# Reshaping a nanobody against a Halomonadaceae STAS domain protein

The target is a STAS domain-containing protein from Halomonadaceae, possibly a single domain of it: MTTLLSMPQVSLIAQPCALAVQGDLNVNAAAELAAAGVKWLESSRLADVVLDFSGVTKASSAAISVLFEWLRACHSLGIVVTSIALSTPLERLTSLAELDALIGSPNAEA

The starting binder is a nanobody of 113 residues: EVQLVESGGGVVQPGGSLRLSCVASRISYRLLIMAWYRQTPGNQRDWLATIISPSAIAYADSVKGRFTVSRDNAKNTVYLQMNSLRPEDTALYYCRDEQHGYWGQGTLVTVSS

The predicted pose of the binder on its target:
Amino acid sequence: MTTLLSMPQVSLIAQPCALAVQGDLNVNAAAELAAAGVKWLESSRLADVVLDFSGVTKASSAAISVLFEWLRACHSLGIVVTSIALSTPLERLTSLAELDALIGSPNAEA
Amino acid sequence: EVQLVESGGGVVQPGGSLRLSCVASRISYRLLIMAWYRQTPGNQRDWLATIISPSAIAYADSVKGRFTVSRDNAKNTVYLQMNSLRPEDTALYYCRDEQHGYWGQGTLVTVSS
Repeated sequence: MTTLLSMPQVSLIAQPCALAVQGDLNVNAAAELAAAGVKWLESSRLADVVLDFSGVTKASSAAISVLFEWLRACHSLGIVVTSIALSTPLERLTSLAELDALIGSPNAEA
Repeated sequence: EVQLVESGGGVVQPGGSLRLSCVASRISYRLLIMAWYRQTPGNQRDWLATIISPSAIAYADSVKGRFTVSRDNAKNTVYLQMNSLRPEDTALYYCRDEQHGYWGQGTLVTVSS
């Protein structure tokens, strides 16, 4: 495995067919992480890749934005995304939007 | 064991609309990160859209503004609303569980006069 970017609170790690994030992917780190991952994907010549966010310690929209940046890059490059791993905080973030939809009534706060 | 089943394909005139559906064969299967693709003969599958949540959706430039992806979690179903259809939209349309890598079998859309 190869560390592509190491910042105080977050790291980007390349594995043979995976791109992994470890730590707090906050708004301050998102642009650099997104760009570093795109650059690696562009040079990789991979047929497929796993996008591994299971090490992301906090829920944030920045992490979702980075995921979409990498998804777009993979699709543009013809790289098949074989799977996407999410951390528990990130799964909770996406499920909260689903919970709001399920609870939705004219009077419901959610 | 879990299958994704697309439906709603058919023949439509240019400028028309169709709504495709994608449902898991088991109600307990969560469709958390879902995408739509299409494929024409002799070409690779083209990505169209990915939905993670109602507020987290991405589209390919080729369909932005014409296609809309949505989901109904109570029915465990993802939709692709296709408007202003053109002959070049003729393709086999697939849904995919991006998180686990499962593909549906596809539903055919033909746009012709």

The site combines a helical surface, including the target's Phe68, His75 and Thr94, with a stretch running from Val81 into a strand bearing Ile84 and Leu86. The nanobody meets it with framework residues and its three binding loops, CDR1, CDR2 and CDR3. Numbering is sequential along each chain and follows no antibody scheme.

None of these binders has been made or assayed, so every structure and binding effect is a prediction. Each round makes replacements in the reference, the best design so far, which at first is the starting nanobody.

## Round 1: glutamine 99 to phenylalanine

What happens when CDR3's glutamine 99 becomes phenylalanine? Predicted affinity falls sharply. Gln99 forms a backbone-to-backbone hydrogen bond with the target's Ile84, whereas the variant has no reliable placement. Phenylalanine has the same backbone groups, so its rigid, nonpolar ring probably fits poorly beside the strand.

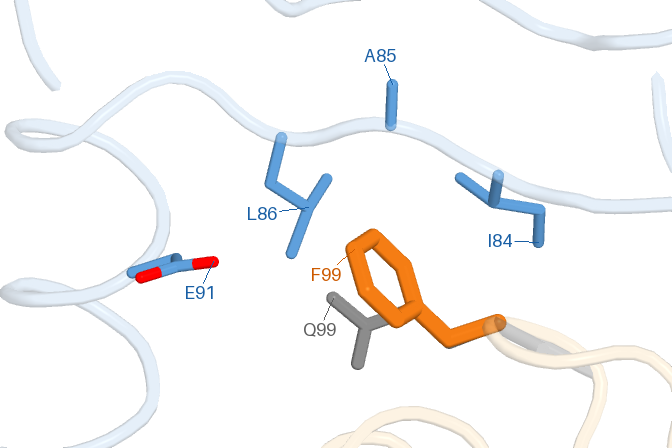
Glutamine 99 (gray) to phenylalanine (orange), overlaid on the reference pose, with target Ile84, Ala85, Leu86 and Glu91 in blue. Here and below, any dashes link polar atoms that lie close in one sampled model; some don't hold up in repeat predictions, and the text doesn't count them.

## Round 2: arginine 96 to alanine

How does changing arginine 96 to alanine in CDR3 affect the design? It brings a predicted loss. Arg96 donates a hydrogen bond to the backbone of the target's Val81. Alanine's methyl group cannot do so and keeps no stable contact.

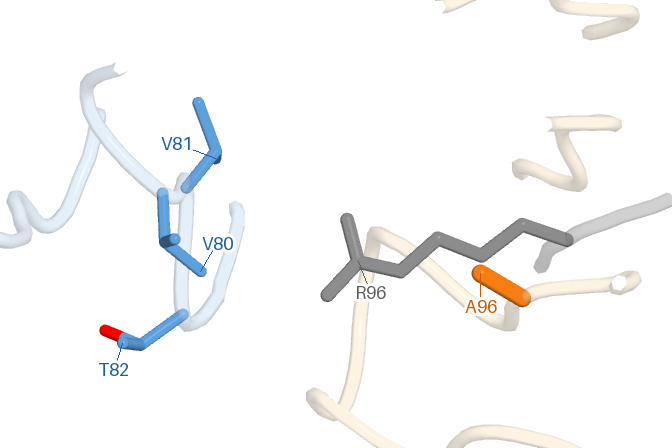
Arginine 96 to alanine, near target Val80, Val81 and Thr82.

## Round 3: alanine 56 to glycine

What follows from changing CDR2's alanine 56 to glycine? Predicted affinity falls. Alanine rests against the target's Phe68, which glycine only grazes. The binder's Pro54 and Ser55 pick up contacts with target Thr94 and Ile64, respectively, but these apparently do not make up for the lost packing or a floppier loop.

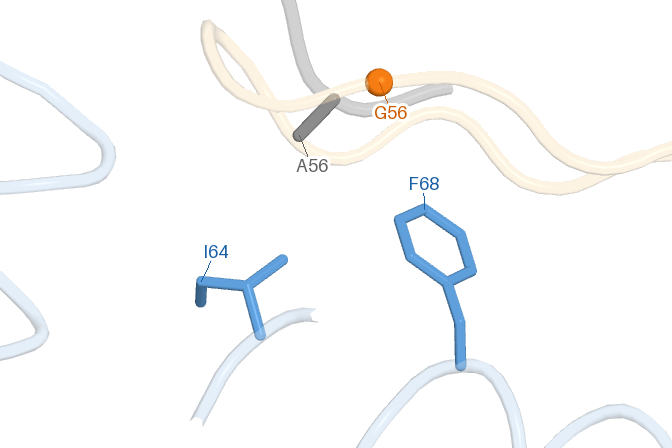
Alanine 56 to glycine, near target Ile64 and Phe68.

## Round 4: isoleucine 57 to asparagine and arginine 96 to proline

How do isoleucine 57 to asparagine in CDR2 and arginine 96 to proline in CDR3 fare together? The result is a large predicted loss, with no dependable binding arrangement. Ile57 only brushes the target's Phe68, while Arg96 bonds to the backbone of target Val81. Proline cannot donate that bond and may distort the loop, but the two replacements cannot be judged separately.

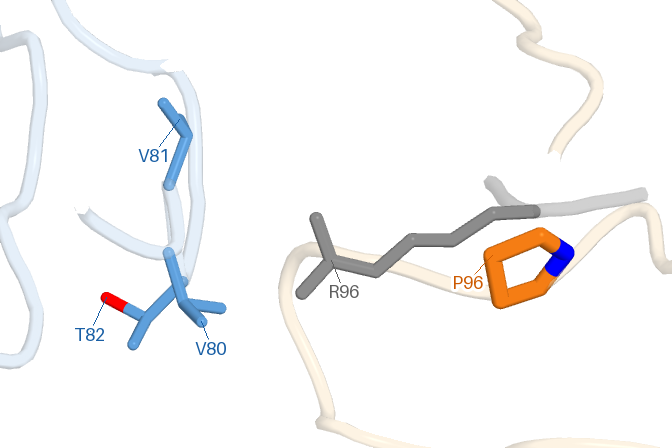
Arginine 96 to proline, overlaid on the reference pose near target Val80, Val81 and Thr82.

## Round 5: arginine 96 to histidine

What about arginine 96 to histidine? Predicted affinity falls, and the binder's position becomes uncertain. Histidine can donate hydrogen bonds, but it is shorter and usually neutral. Reaching the backbone of target Val81 seems to call for arginine's long, charged side chain.

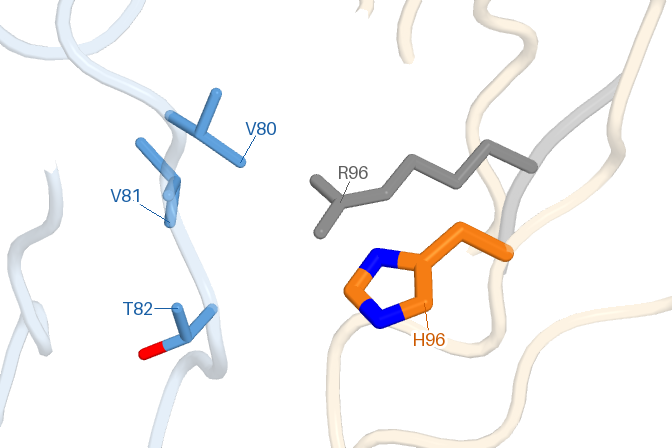
Arginine 96 to histidine, near target Val80, Val81 and Thr82.

## Round 6: arginine 30 to phenylalanine and alanine 56 to valine

What comes of pairing arginine 30 to phenylalanine in CDR1 with alanine 56 to valine? The pair gives a predicted loss and no trustworthy placement. In the reference, Arg30 hydrogen-bonds to the target's Ser95 and Ala56 touches its Phe68. Phenylalanine cannot make that bond and valine adds bulk, though either replacement could be responsible.

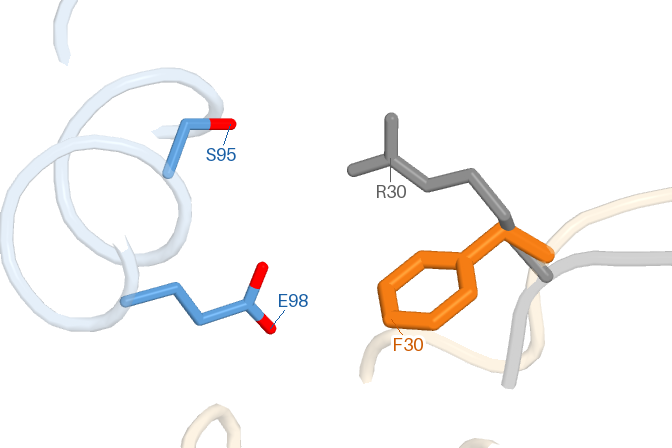
Arginine 30 to phenylalanine, near target Ser95 and Glu98.

## Round 7: alanine 56 to glutamate

How does the design respond to alanine 56 to glutamate? Predicted affinity falls steeply, and no clear binding mode emerges. Where alanine meets the target's Phe68, close to its Ile64, a carboxylate would probably lose its water without finding a polar partner.

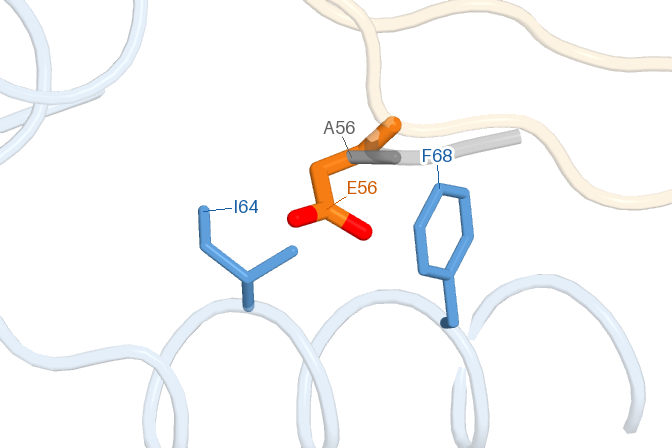
Alanine 56 to glutamate, overlaid on the reference pose near target Ile64 and Phe68.

## Round 8: leucine 32 to tryptophan

What is the effect of leucine 32 to tryptophan in CDR1? There is a predicted loss. Leucine skims the target's Glu91, Thr94 and Glu98, and the tryptophan variant cannot be placed with confidence. A bulky ring may be ill suited to this polar patch.

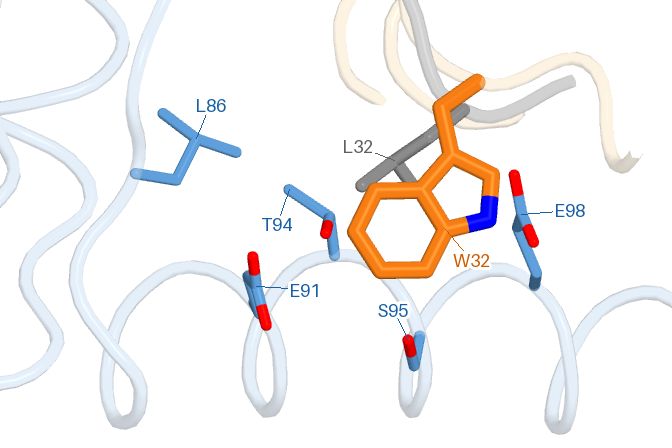
Leucine 32 to tryptophan, near target Leu86, Glu91, Thr94, Ser95 and Glu98.

## Round 9: leucine 32 to asparagine

And what of leucine 32 to asparagine? Predicted affinity rises, and this variant becomes the reference. In place of leucine's glancing contacts, asparagine hydrogen-bonds to the target's Thr94 and lies against both Thr94 and Ser95. A compact amide appears to match these hydroxyl-bearing residues.

Elsewhere, binder Ile33 gains contact with target Thr94, binder Arg71 bonds to that threonine's backbone, and binder Ile52 reaches target Ile64. The bond from binder Arg30 to target Ser95 disappears.

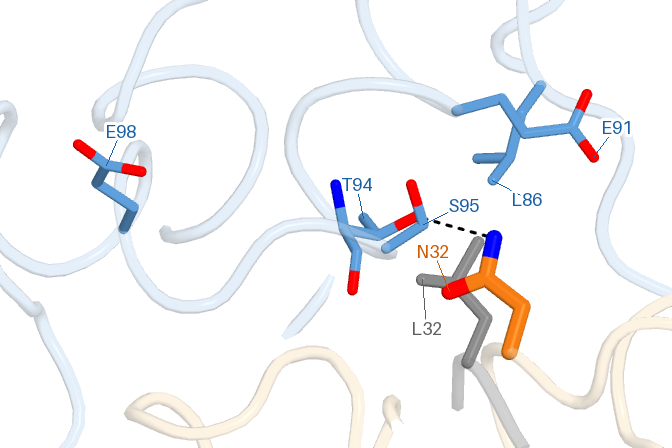
Leucine 32 to asparagine, near target Leu86, Glu91, Thr94, Ser95 and Glu98.

## Round 10: asparagine 32 to serine

Where does asparagine 32 to serine lead? It leads to a predicted loss. Serine holds none of asparagine's contacts steadily, probably because it is too short. The binder's Ile33 and Arg71 also let go of target Thr94, while its Ile52 trades target Leu71 for Thr94. Polarity alone does not seem sufficient.

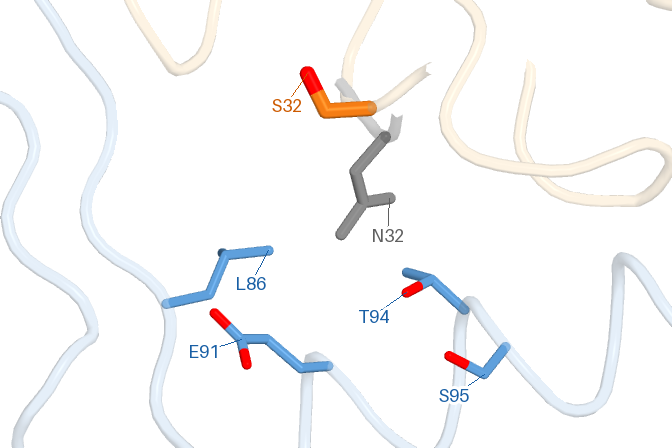
Asparagine 32 to serine, near target Leu86, Glu91, Thr94 and Ser95.

## Round 11: isoleucine 33 to valine and alanine 56 to valine

What results from combining isoleucine 33 to valine in CDR1 with alanine 56 to valine? The combination brings a predicted gain, and both replacements enter the reference. Position 33 gives up the target's Ile84 and Leu86 but keeps Thr94. Ala56, which in the outgoing reference only grazes target Ile64, becomes a valine nestled against Ile64 and Phe68.

Binder Asn32 also gains a hydrogen bond to the backbone of target Ser95, and binder Gln99 gains one to target Glu91. Fuller hydrophobic packing is a plausible contributor, but this round cannot divide the credit. Val56 also appears in round 6, with different companions and the opposite outcome.

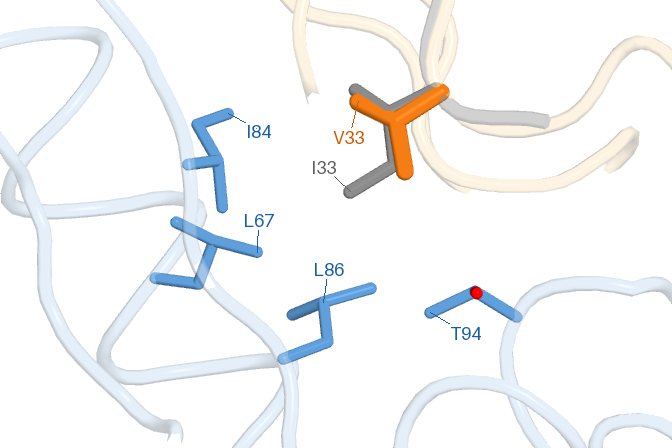
Isoleucine 33 to valine, near target Leu67, Ile84, Leu86 and Thr94.

## Round 12: glutamine 99 to asparagine

What happens with glutamine 99 to asparagine? Predicted affinity falls a long way, and the placement is no longer reliable. Gln99 now leans on the target's Leu86 and hydrogen-bonds to its Glu91. Asparagine keeps the amide but is one carbon shorter, so it likely cannot manage both.

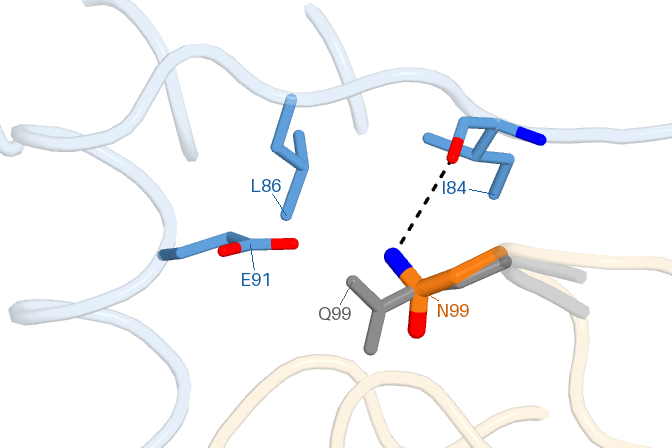
Glutamine 99 to asparagine, near target Ile84, Leu86 and Glu91.

## Round 13: alanine 58 to isoleucine

How does alanine 58 to isoleucine in CDR2 turn out? Predicted affinity rises, and Ile58 joins the reference. Alanine touches only the target's Phe68, whereas isoleucine spans Phe68 and Leu71, plausibly burying more hydrophobic surface. Binder Thr50 loses its own contact with that leucine, and binder Asn32 gains a hydrogen bond to the backbone of target Glu91.

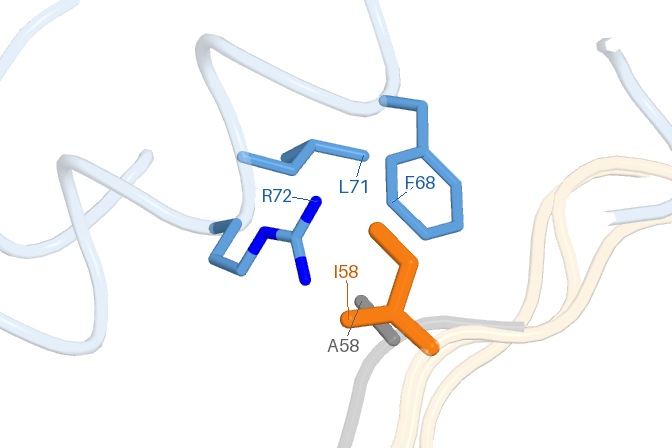
Alanine 58 to isoleucine, near target Phe68, Leu71 and Arg72.

## Round 14: valine 56 to alanine

What does changing valine 56 to alanine do at this stage? It causes a large predicted loss. Alanine keeps the target's Phe68 but loses Ile64, and the binder shifts. Its Asn32 no longer bonds to target Glu91, and its Val33 and Ser53 leave target Thr94. This single replacement shows that Val56 matters in the current design, perhaps by steadying the whole interface.

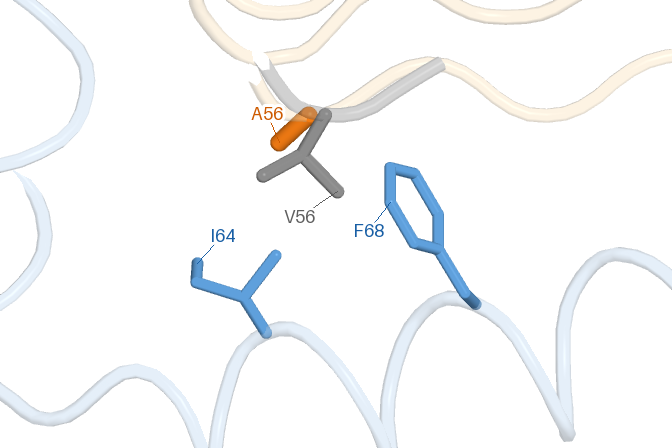
Valine 56 to alanine near target Ile64 and Phe68, with the reference binder overlaid on the new pose.

## Round 15: isoleucine 52 to leucine

What follows when CDR2's isoleucine 52 becomes leucine? Predicted affinity falls markedly. Both side chains touch the target's Ile64, Leu67, Phe68 and Leu71, so the contacts do not explain the result. The position of the side chain's branch may matter.

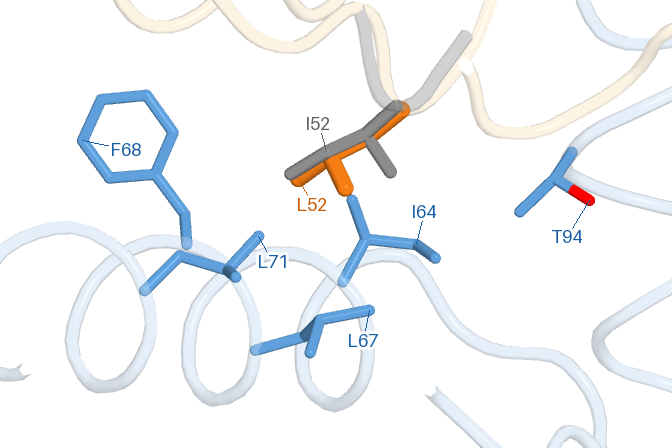
Isoleucine 52 to leucine, near target Ile64, Leu67, Phe68, Leu71 and Thr94.

## Round 16: glutamate 98 to glycine

How does the binder take glutamate 98 to glycine in CDR3? The predicted loss is large, with no settled binding arrangement. In the reference, the binder's Glu98 pairs backbone to backbone with the target's Ile84. Glycine could still form that bond, but its flexibility may unsettle the strand-like shape required.

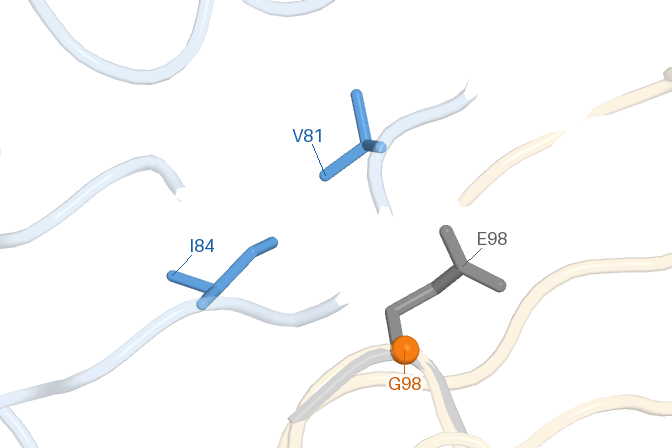
Binder glutamate 98 to glycine, overlaid on the reference pose near target Val81 and Ile84.

## Round 17: glutamine 99 to tyrosine

What is the outcome of glutamine 99 to tyrosine? Predicted affinity falls heavily, and no credible placement remains. Tyrosine has a hydroxyl, but its stiff ring probably cannot mimic glutamine's fit between the target's Leu86 and Glu91. Taken with phenylalanine and asparagine, this suggests a need for both reach and flexibility.

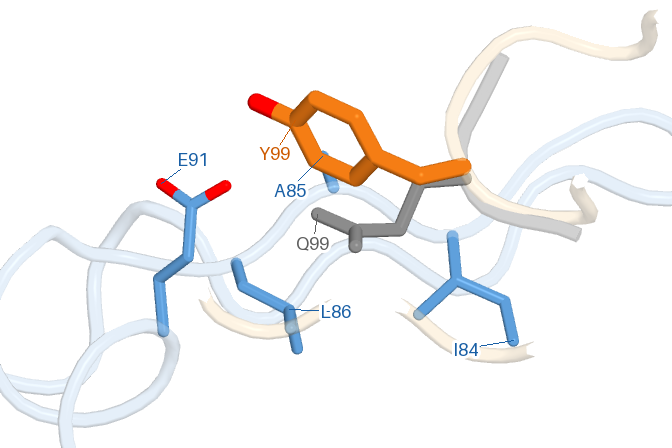
Glutamine 99 to tyrosine, overlaid on the reference pose near target Ile84, Ala85, Leu86 and Glu91.

## Round 18: isoleucine 57 to methionine

What comes of isoleucine 57 to methionine? A large predicted loss follows. Either residue makes only marginal contact with the target's Phe68, yet the binder moves, and its Asn32 loses the bond to target Glu91 and its packing against Thr94 and Ser95. Ile57 may act indirectly, by supporting the shape of CDR2.

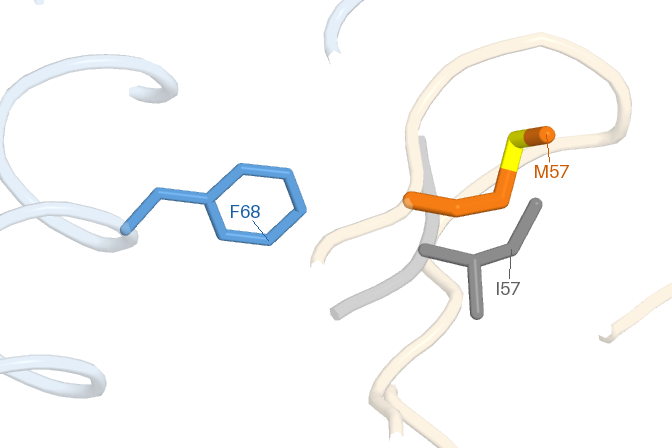
Isoleucine 57 to methionine, near target Phe68.

## Round 19: isoleucine 52 to valine

How does isoleucine 52 to valine compare? Predicted affinity falls substantially. Valine retains the target's Ile64 but loses Leu67, Phe68 and Leu71. It branches like isoleucine with less reach, while leucine has the same size with different branching, so this spot appears to need both features.

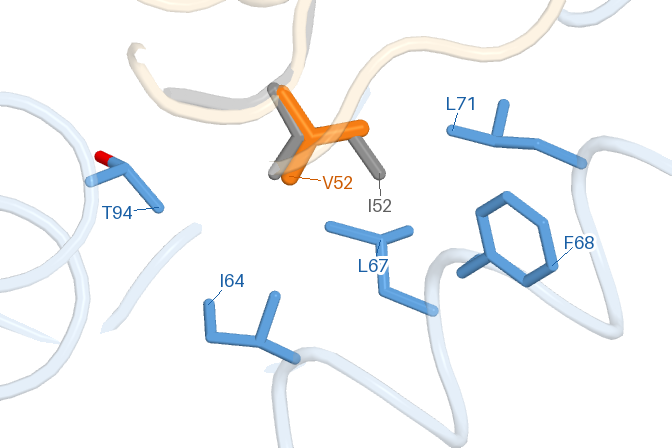
Isoleucine 52 to valine, near target Ile64, Leu67, Phe68, Leu71 and Thr94.

## The resulting design

The best design is the reference from round 13, carrying Asn32, Val33, Val56 and Ile58. It shows a large predicted gain over the start and a confidently modelled interface.

Its sequence is: EVQLVESGGGVVQPGGSLRLSCVASRISYRLNVMAWYRQTPGNQRDWLATIISPSVIIYADSVKGRFTVSRDNAKNTVYLQMNSLRPEDTALYYCRDEQHGYWGQGTLVTVSS

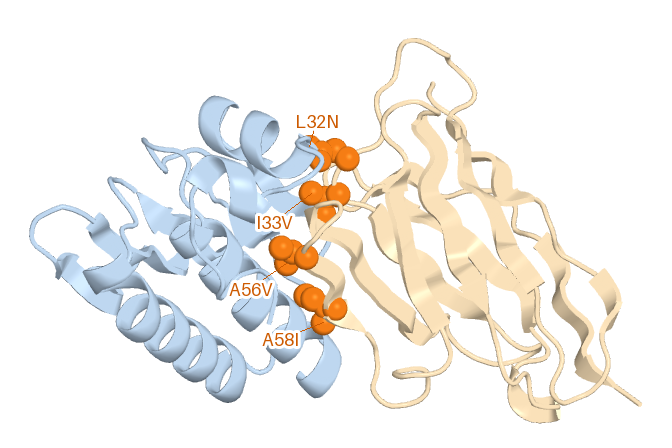
The final complex, with the target in pale blue, the binder in pale orange and side chains that differ from the start as orange spheres.

## What this target wants from a binder

The predictions favor branched hydrophobic side chains in CDR2 against the target's Ile64, Leu67, Phe68 and Leu71: isoleucine at binder positions 52 and 58, and valine at 56. Isoleucine is also preferred at 57, despite its slight contact.

Around the target's Glu91, Thr94 and Ser95, they favor asparagine at binder position 32. Val33 accompanies it, although that replacement is never tried alone. The framework adds hydrogen bonds that no round probes directly, from Arg71 and Asn73 to this stretch of target backbone and from Trp47 to target His75.

In CDR3, the models favor keeping Arg96 for the backbone of target Val81 and Thr82, Glu98 for backbone pairing with target Ile84, and Gln99 for target Leu86 and Glu91.

The predictions argue against glycine at binder positions 56 and 98, a negative charge at 56, tryptophan at 32, aromatic rings at 99, and shorter side chains in place of Asn32, Ile52, Val56, Arg96 or Gln99. Even conservative replacements, such as leucine at 52 or methionine at 57, can bring large predicted losses.